Biochemist: The target is a BolA/IbaG family iron-sulfur metabolism protein from Gammaproteobacteria: MKTQEIKSVIETSLSTDFVAVESADEVHFYVTVVSTVFEGVPMIKQHKMIKSLFSEAIENESIHAMSLKTYTPEKWRDLSS

The starting binder is a nanobody, numbered sequentially like the target: QVQLVESGGGLVQPGGSLRLSCAASGFTLEYYPMYWVRQAPGKGPEWLSHMLAFSNVGKYTDSVKGRFTISRDNAKNTLYLQMNSLKPDDTAVYYCVAVRILYGRTEYWGQGTQVTVSS

Backbone model:
């Protein structure tokens, strides 16, 4: 898959403040998502929420791996200080 | 097997209320953008309201804002549309639509429920 396709799926499926997707080989992806939907949600569940959008792509190996970093907007702002 | 079944339509007088239900099976509603769409005779579809994945915030077109309320019960895997202050112009078939974005846009439609607003 292409990085822009993954970014578009995330941005159109849920409310986001920021999405970044990086990949050197278009099968291993490094994904950062900032969203209010993560407020009060454990990190394991935050990652499951994002992976659920791509279950078919993971099953058919269009995505070999997805490394996720998920943040609330508050936590994301704190990282920039 | 993905299935959406709408219910709760009927005949109602102007100013009345109805609550539509959309029961989903074969997938989890919370994981998908969900829409209410209506189609009146001789008109194109009107996408009235939606709720994005994992959100409890409803969005509305101006024609129904303040009168209609979208909600989701995740335990029952059911989407709702509360319709108040109904007008003759609200007469249409109402559809529940789930949207999958992966590999392009795919729309899963229910069979619809008729709402008729007439004195």
């Amino acid at each position: 898959m292409k990085t822009q396709e993954i970014k578009s799926v995330i941005e159109t499926s849920l409310s986001t403040d920021f999405v970044a997707v990086e990949s050197a080989d278009e099968v291993h992806f490094y994904v950062t998502v900032v969203s209010t939907v993560f407020e009060g949600v454990p990190m394991i569940k935050q990652h499951k929420m994002i992976k659920s959008l791509f279950s078919e792509a993971i099953e058919n190996e269009s995505i070999h791996a997805m490394s996720l970093k998920t943040y609330t907007p508050e936590k994301w702002r704190d990282l920039s200080s | 097997q993905v299935q959406l079944v709408e219910s709760g339509g009927g005949l109602v007088q102007p100013g009345g209320s109805l609550r539509l239900s959309c029961a989903a099976s074969g997938f989890t509603l919370e994981y998908y953008p969900m829409y209410w769409v209506r189609q009146a005779p001789g008109k194109g579809p009107e996408w009235l309201s939606h709720m994005l994945a994992f959100s409890n915030v409803g969005k509305y077109t101006d024609s129904v804002k303040g009168r209609f309320t979208i909600s989701r019960d995740n335990a029952k895997n059911t989407l709702y549309l509360q319709m108040n202050s109904l007008k003759p112009d609200d007469t249409a078939v109402y559809y529940c639509v789930a949207v999958r974005i992966l590999y392009g846009r795919t729309e899963y439609w229910g069979q619809g429920t008729q709402v008729t607003v007439s004195s």

Structural biologist: Every structure and outcome here is computed, with no lab measurement behind it.

Biochemist: In the first round, would the Y103R variant, in CDR3, bind less well than the starting design?

Structural biologist: Yes, far less well, by prediction. Binder Tyr103 rests on target Ala57 and hydrogen-bonds to Asn60 and Ser62. Arginine yields no reliable pose, perhaps because a flexible, charged chain replaces the ring poorly.

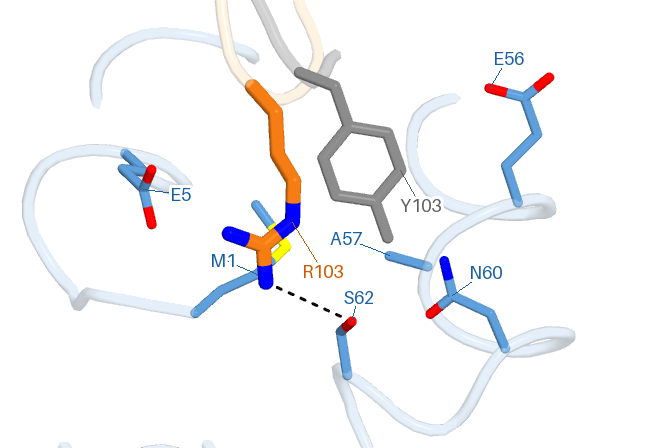
Y103R near target Ala57, Asn60 and Ser62, with the old side chain gray, the new one orange and target residues blue. Dashes in these pictures mark polar contacts in a single prediction; the text follows the consensus of the predictions, so the two can differ.

Biochemist: Would L102I, next door, tighten or loosen the grip?

Structural biologist: Loosen it, the prediction says. Binder Leu102 nestles against target Met1, Phe54 and Ala57, while isoleucine leaves the placement uncertain. Both are hydrophobic, so branching closer to the backbone probably spoils the fit.

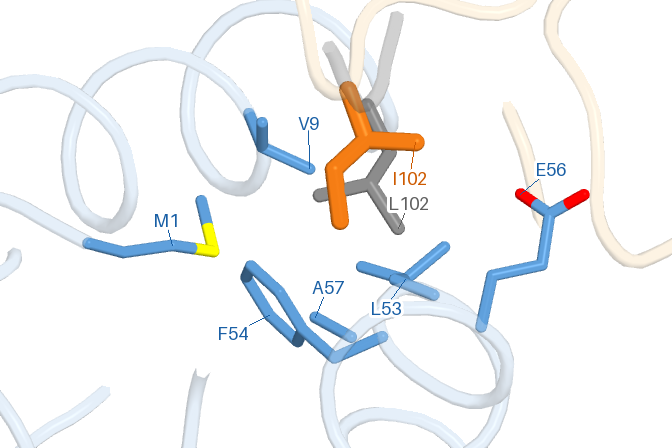
L102I near target Met1, Phe54 and Ala57.

Biochemist: Suppose I say R100H, also in CDR3, would impair recognition. True?

Structural biologist: Not true; predicted recognition stays about steady. Binder Arg100's salt bridge with target Glu56 becomes a hydrogen bond from histidine, apparently an adequate exchange. The starting sequence remains the working design.

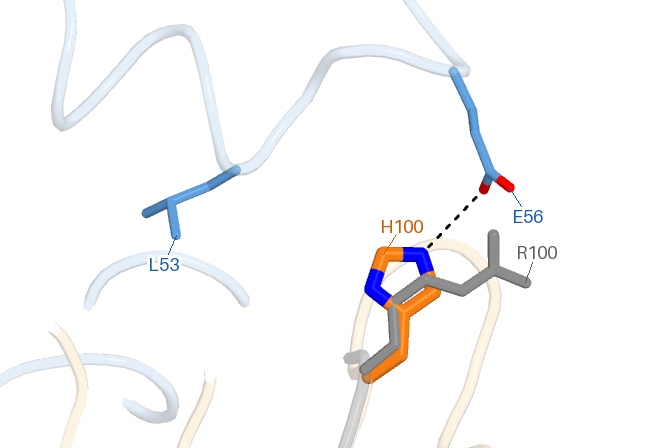
R100H near target Leu53 and Glu56.

Biochemist: Is Y31R+L52Y+I101L, touching all three CDRs, going to bind worse?

Structural biologist: No, about equally, as computed. Binder Tyr31 leans on target Ser52, whereas arginine only grazes Ser52 and Leu53. Tyrosine at binder 52 keeps target Leu14 and adds Thr12 and Ser15. Leucine at binder 101 covers target Val9 and Thr12, as isoleucine does. Gains and losses may cancel, and none is kept.

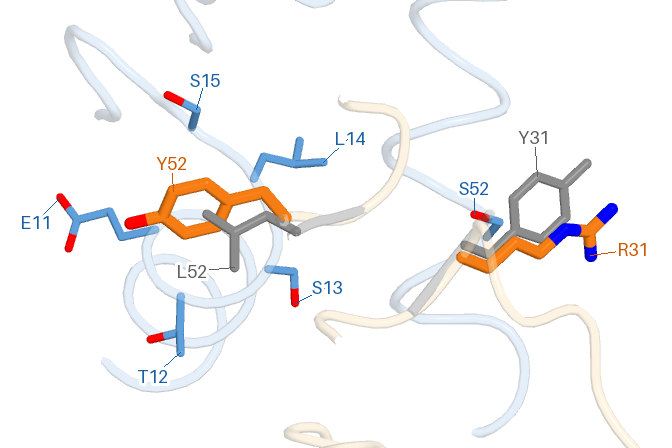
L52Y and Y31R near target Thr12, Leu14, Ser15 and Ser52.

Biochemist: Would P33T+A53V+L102N bind less well than the working design?

Structural biologist: Yes, far less well, with no dependable pose predicted. In the working design, binder Pro33 sits on target Ser13, and binder Ala53 shares a backbone hydrogen bond with that serine. Polar asparagine seems ill-suited to binder Leu102's hydrophobic patch, but any of the three could be responsible.

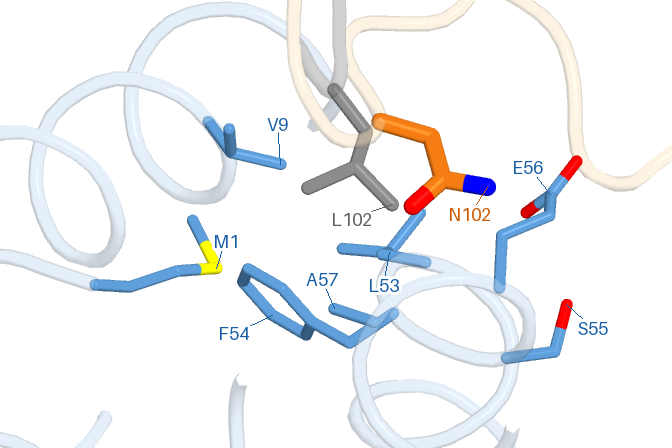
L102N laid onto the earlier pose, near target Met1, Phe54 and Ala57.

Biochemist: Would A53V+R100Y+L102Y tighten or loosen the grip?

Structural biologist: Loosen it greatly, by prediction, and the placement is again uncertain. The binder gives up the charge facing target Glu56 and adds bulk at 53 and 102, but these effects can't be separated.

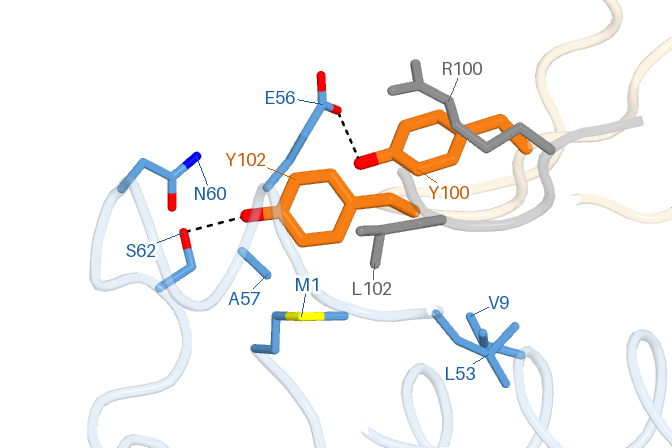
L102Y and R100Y near target Met1, Glu56 and Ala57.

Biochemist: Say P33H, in CDR1, would impair recognition. True?

Structural biologist: True; predicted recognition is severely impaired, and no convincing pose emerges. Binder Pro33's compact ring may both fit against target Ser13 and brace the loop, which histidine would struggle to do.

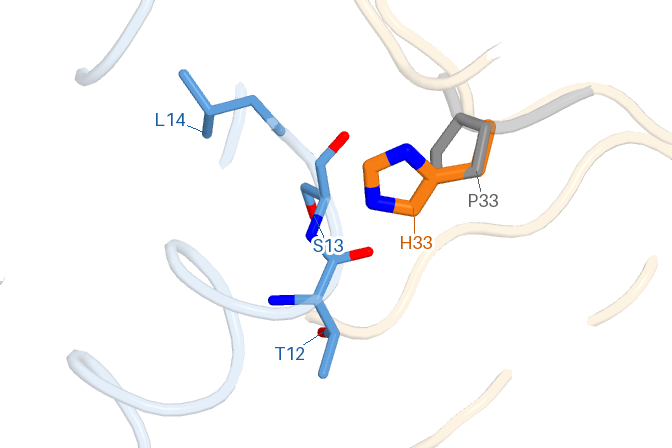
P33H laid onto the earlier pose, near target Ser13.

Biochemist: Is L52G, in CDR2, going to bind worse?

Structural biologist: Yes, predicted far worse, without a settled pose. Binder Leu52 meets target Leu14. Glycine removes that hydrophobic side chain and probably makes the loop floppier.

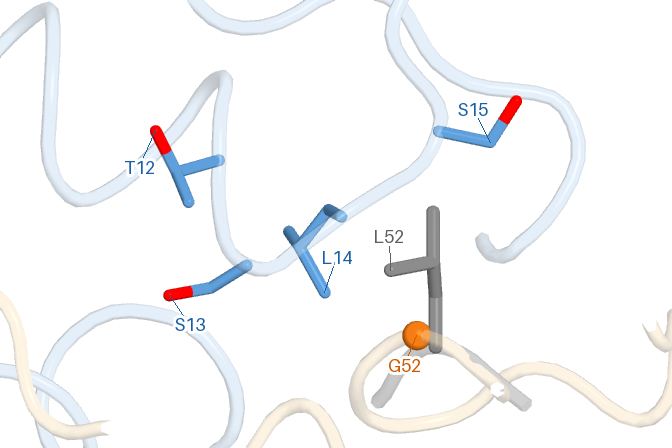
L52G near target Ser13, Leu14 and Ser15.

Biochemist: Would Y32S+V57T+Y103F bind less well than the working design?

Structural biologist: No, it is predicted to bind better, and it becomes the working design. Binder positions 32 and 57 make no lasting target contact before or after. Without the hydroxyl, binder Phe103 loses the hydrogen bonds to target Asn60 and Ser62, but lies against Met1 and Glu56 as well as Ala57. That broader packing could help, though the other two substitutions may contribute indirectly.

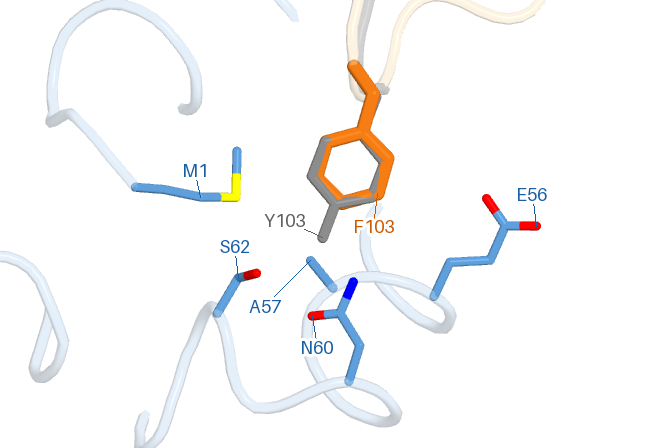
Y103F near target Met1, Glu56, Ala57, Asn60 and Ser62.

Biochemist: Would F54L, in CDR2, tighten or loosen the grip?

Structural biologist: Tighten it, by prediction, so it carries forward. Binder Phe54 touches target Leu14, Val37, Met49 and Leu53; leucine touches Val37, Phe38 and Met49. The smaller hydrophobic group seems to let CDR1 settle differently: binder Glu30 gains a salt bridge with target Lys45, and binder Tyr31 moves from target Ser52 to Lys45 and Met49.

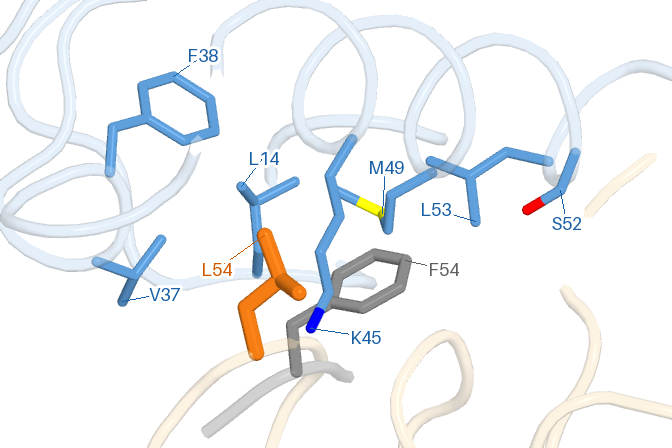
F54L near target Val37, Phe38, Lys45 and Met49.

Biochemist: Suppose I101H, in CDR3, would impair recognition. True?

Structural biologist: Not true; predicted recognition improves, and His101 joins the working design. Binder Ile101 covers target Val9 and Thr12, while histidine keeps only Thr12. The contacts don't explain the gain.

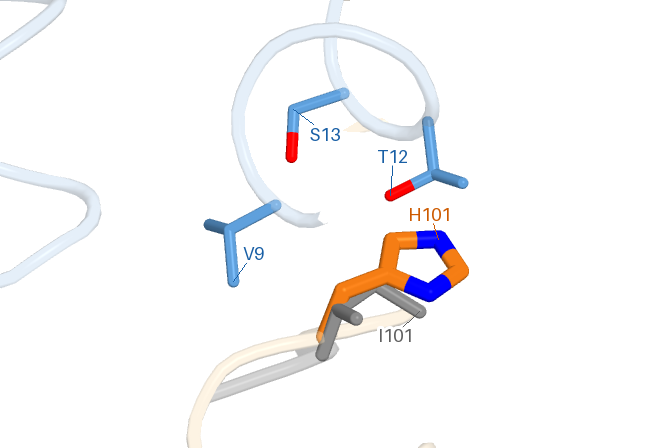
I101H near target Val9, Thr12 and Ser13.

Biochemist: Is L102F going to bind worse?

Structural biologist: Yes, far worse, as computed. Binder Leu102 now contacts target Met1, Phe54, Glu56 and Ala57; phenylalanine retains only Glu56. Binder Arg100 also loses target Leu53, and binder His101 loses Thr12. The ring appears too large, displacing CDR3, and fresh contacts from CDR1 and CDR2 don't compensate.

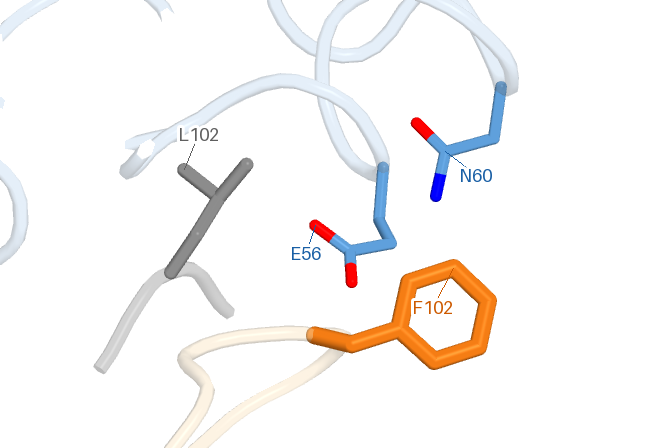
L102F near target Glu56 and Asn60, with the old binder laid onto the new pose.

Biochemist: Would S32Y+H101P+F103Y bind less well than the working design?

Structural biologist: Yes, less well, by prediction. Binder Tyr32 hydrogen-bonds to target Ser52's backbone and touches Leu53, and binder Pro101 swaps target Thr12 for Val9. Binder Tyr103 trades the packing on target Met1, Glu56 and Ala57 for a backbone hydrogen bond to Glu5, while binder Arg100 lets go of Leu53. CDR3 seems to shift, but no single substitution can be blamed.

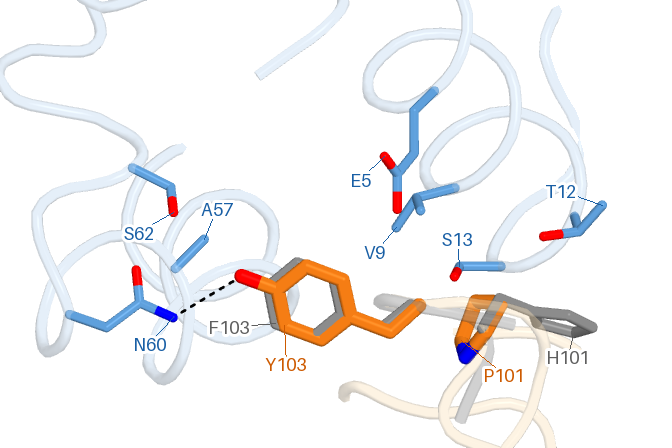
F103Y and H101P near target Glu5, Val9, Thr12 and Ala57.

Biochemist: Would Y31R+P33G+L102I tighten or loosen the grip?

Structural biologist: Loosen it sharply, with no trustworthy pose predicted. L102I was already unfavorable alone. Glycine may also slacken CDR1 beside target Ser13, and arginine would bring positive charge near target Lys45.

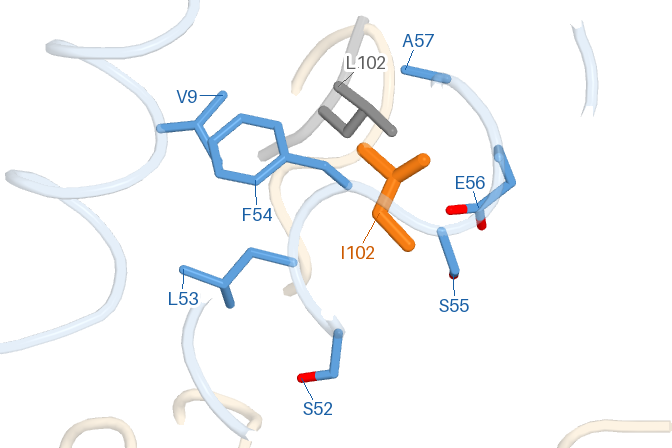
L102I laid onto the earlier pose, near target Phe54, Glu56 and Ala57.

Biochemist: Say R100A would impair recognition. True?

Structural biologist: True; predicted recognition suffers badly and the pose becomes uncertain. Besides its salt bridge with target Glu56, binder Arg100 now hydrogen-bonds to Ser55 and the backbones of Ser52 and Leu53, and lies along Leu53. Alanine can't replace that network. Histidine's earlier result suggests polar reach matters more than charge alone.

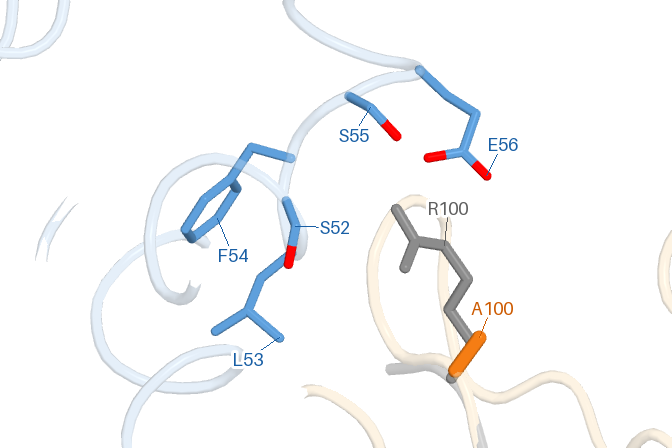
R100A laid onto the earlier pose, near target Ser52, Leu53, Ser55 and Glu56.

Biochemist: Is A53I, in CDR2, going to bind worse?

Structural biologist: Yes, predicted far worse. Isoleucine preserves the backbone hydrogen bond with target Ser13 and adds contacts with Leu14, Met49 and Leu53. Yet binder Tyr31 loses target Lys45, and binder Arg100 loses Leu53. The extra bulk probably pushes its neighbors out of place.

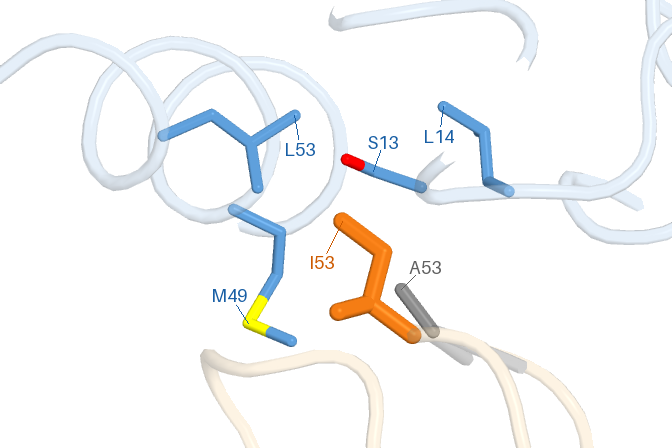
A53I near target Ser13, Leu14, Met49 and Leu53.

Biochemist: Would Y31I, in CDR1, bind less well than the working design?

Structural biologist: Yes, far less well, and the prediction finds no firm placement. Binder Tyr31 lies against target Lys45 and Met49, which shorter, branched isoleucine may be unable to span.

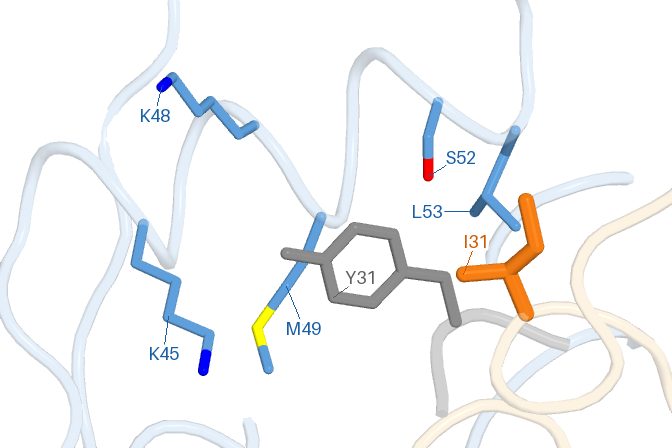
Y31I near target Lys45 and Met49.

Biochemist: Would F103H tighten or loosen the grip?

Structural biologist: Loosen it greatly, by prediction. Histidine hydrogen-bonds to target Asn60 but abandons binder Phe103's packing on target Met1, Glu56 and Ala57. A smaller, more polar ring apparently suits that surface poorly.

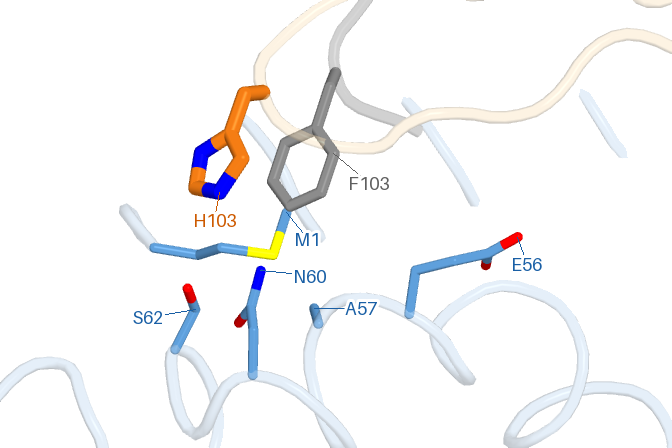
F103H near target Met1, Glu56, Ala57 and Asn60.

Biochemist: Which design is best overall?

Structural biologist: The one carrying Y32S+F54L+V57T+I101H+Y103F. It has a confidently modelled interface and is predicted to bind far better than the start: QVQLVESGGGLVQPGGSLRLSCAASGFTLEYSPMYWVRQAPGKGPEWLSHMLALSNTGKYTDSVKGRFTISRDNAKNTLYLQMNSLKPDDTAVYYCVAVRHLFGRTEYWGQGTQVTVSS

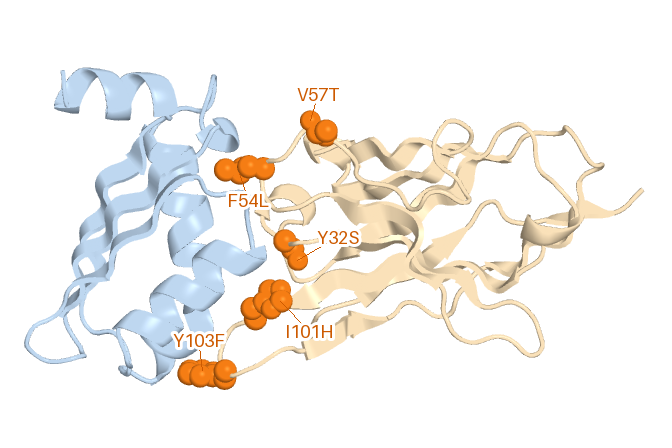
The final complex, target pale blue and binder pale orange, with side chains that differ from the start as orange spheres.

Biochemist: What does this target want from a binder?

Structural biologist: In CDR3, the predictions favor a polar side chain at 100 that reaches target Glu56, either arginine or, in the starting design, histidine. They favor histidine over isoleucine at 101, leucine at 102 against target Met1, Phe54 and Ala57, and a six-membered aromatic ring at 103, probably phenylalanine.

In CDR2, they favor a substantial side chain at 52 against target Leu14, small alanine at 53 beside Ser13, and leucine at 54 against Val37, Phe38 and Met49. In CDR1, the favored design pairs Glu30 with target Lys45, lays Tyr31 across Lys45 and Met49, and sets Pro33 on Ser13.

They disfavor stripping binder positions 52 or 100, enlarging 33, 53 or 102, isoleucine at 31 or 102, and arginine or histidine at 103. Throughout, close fit seems to matter more than added contacts.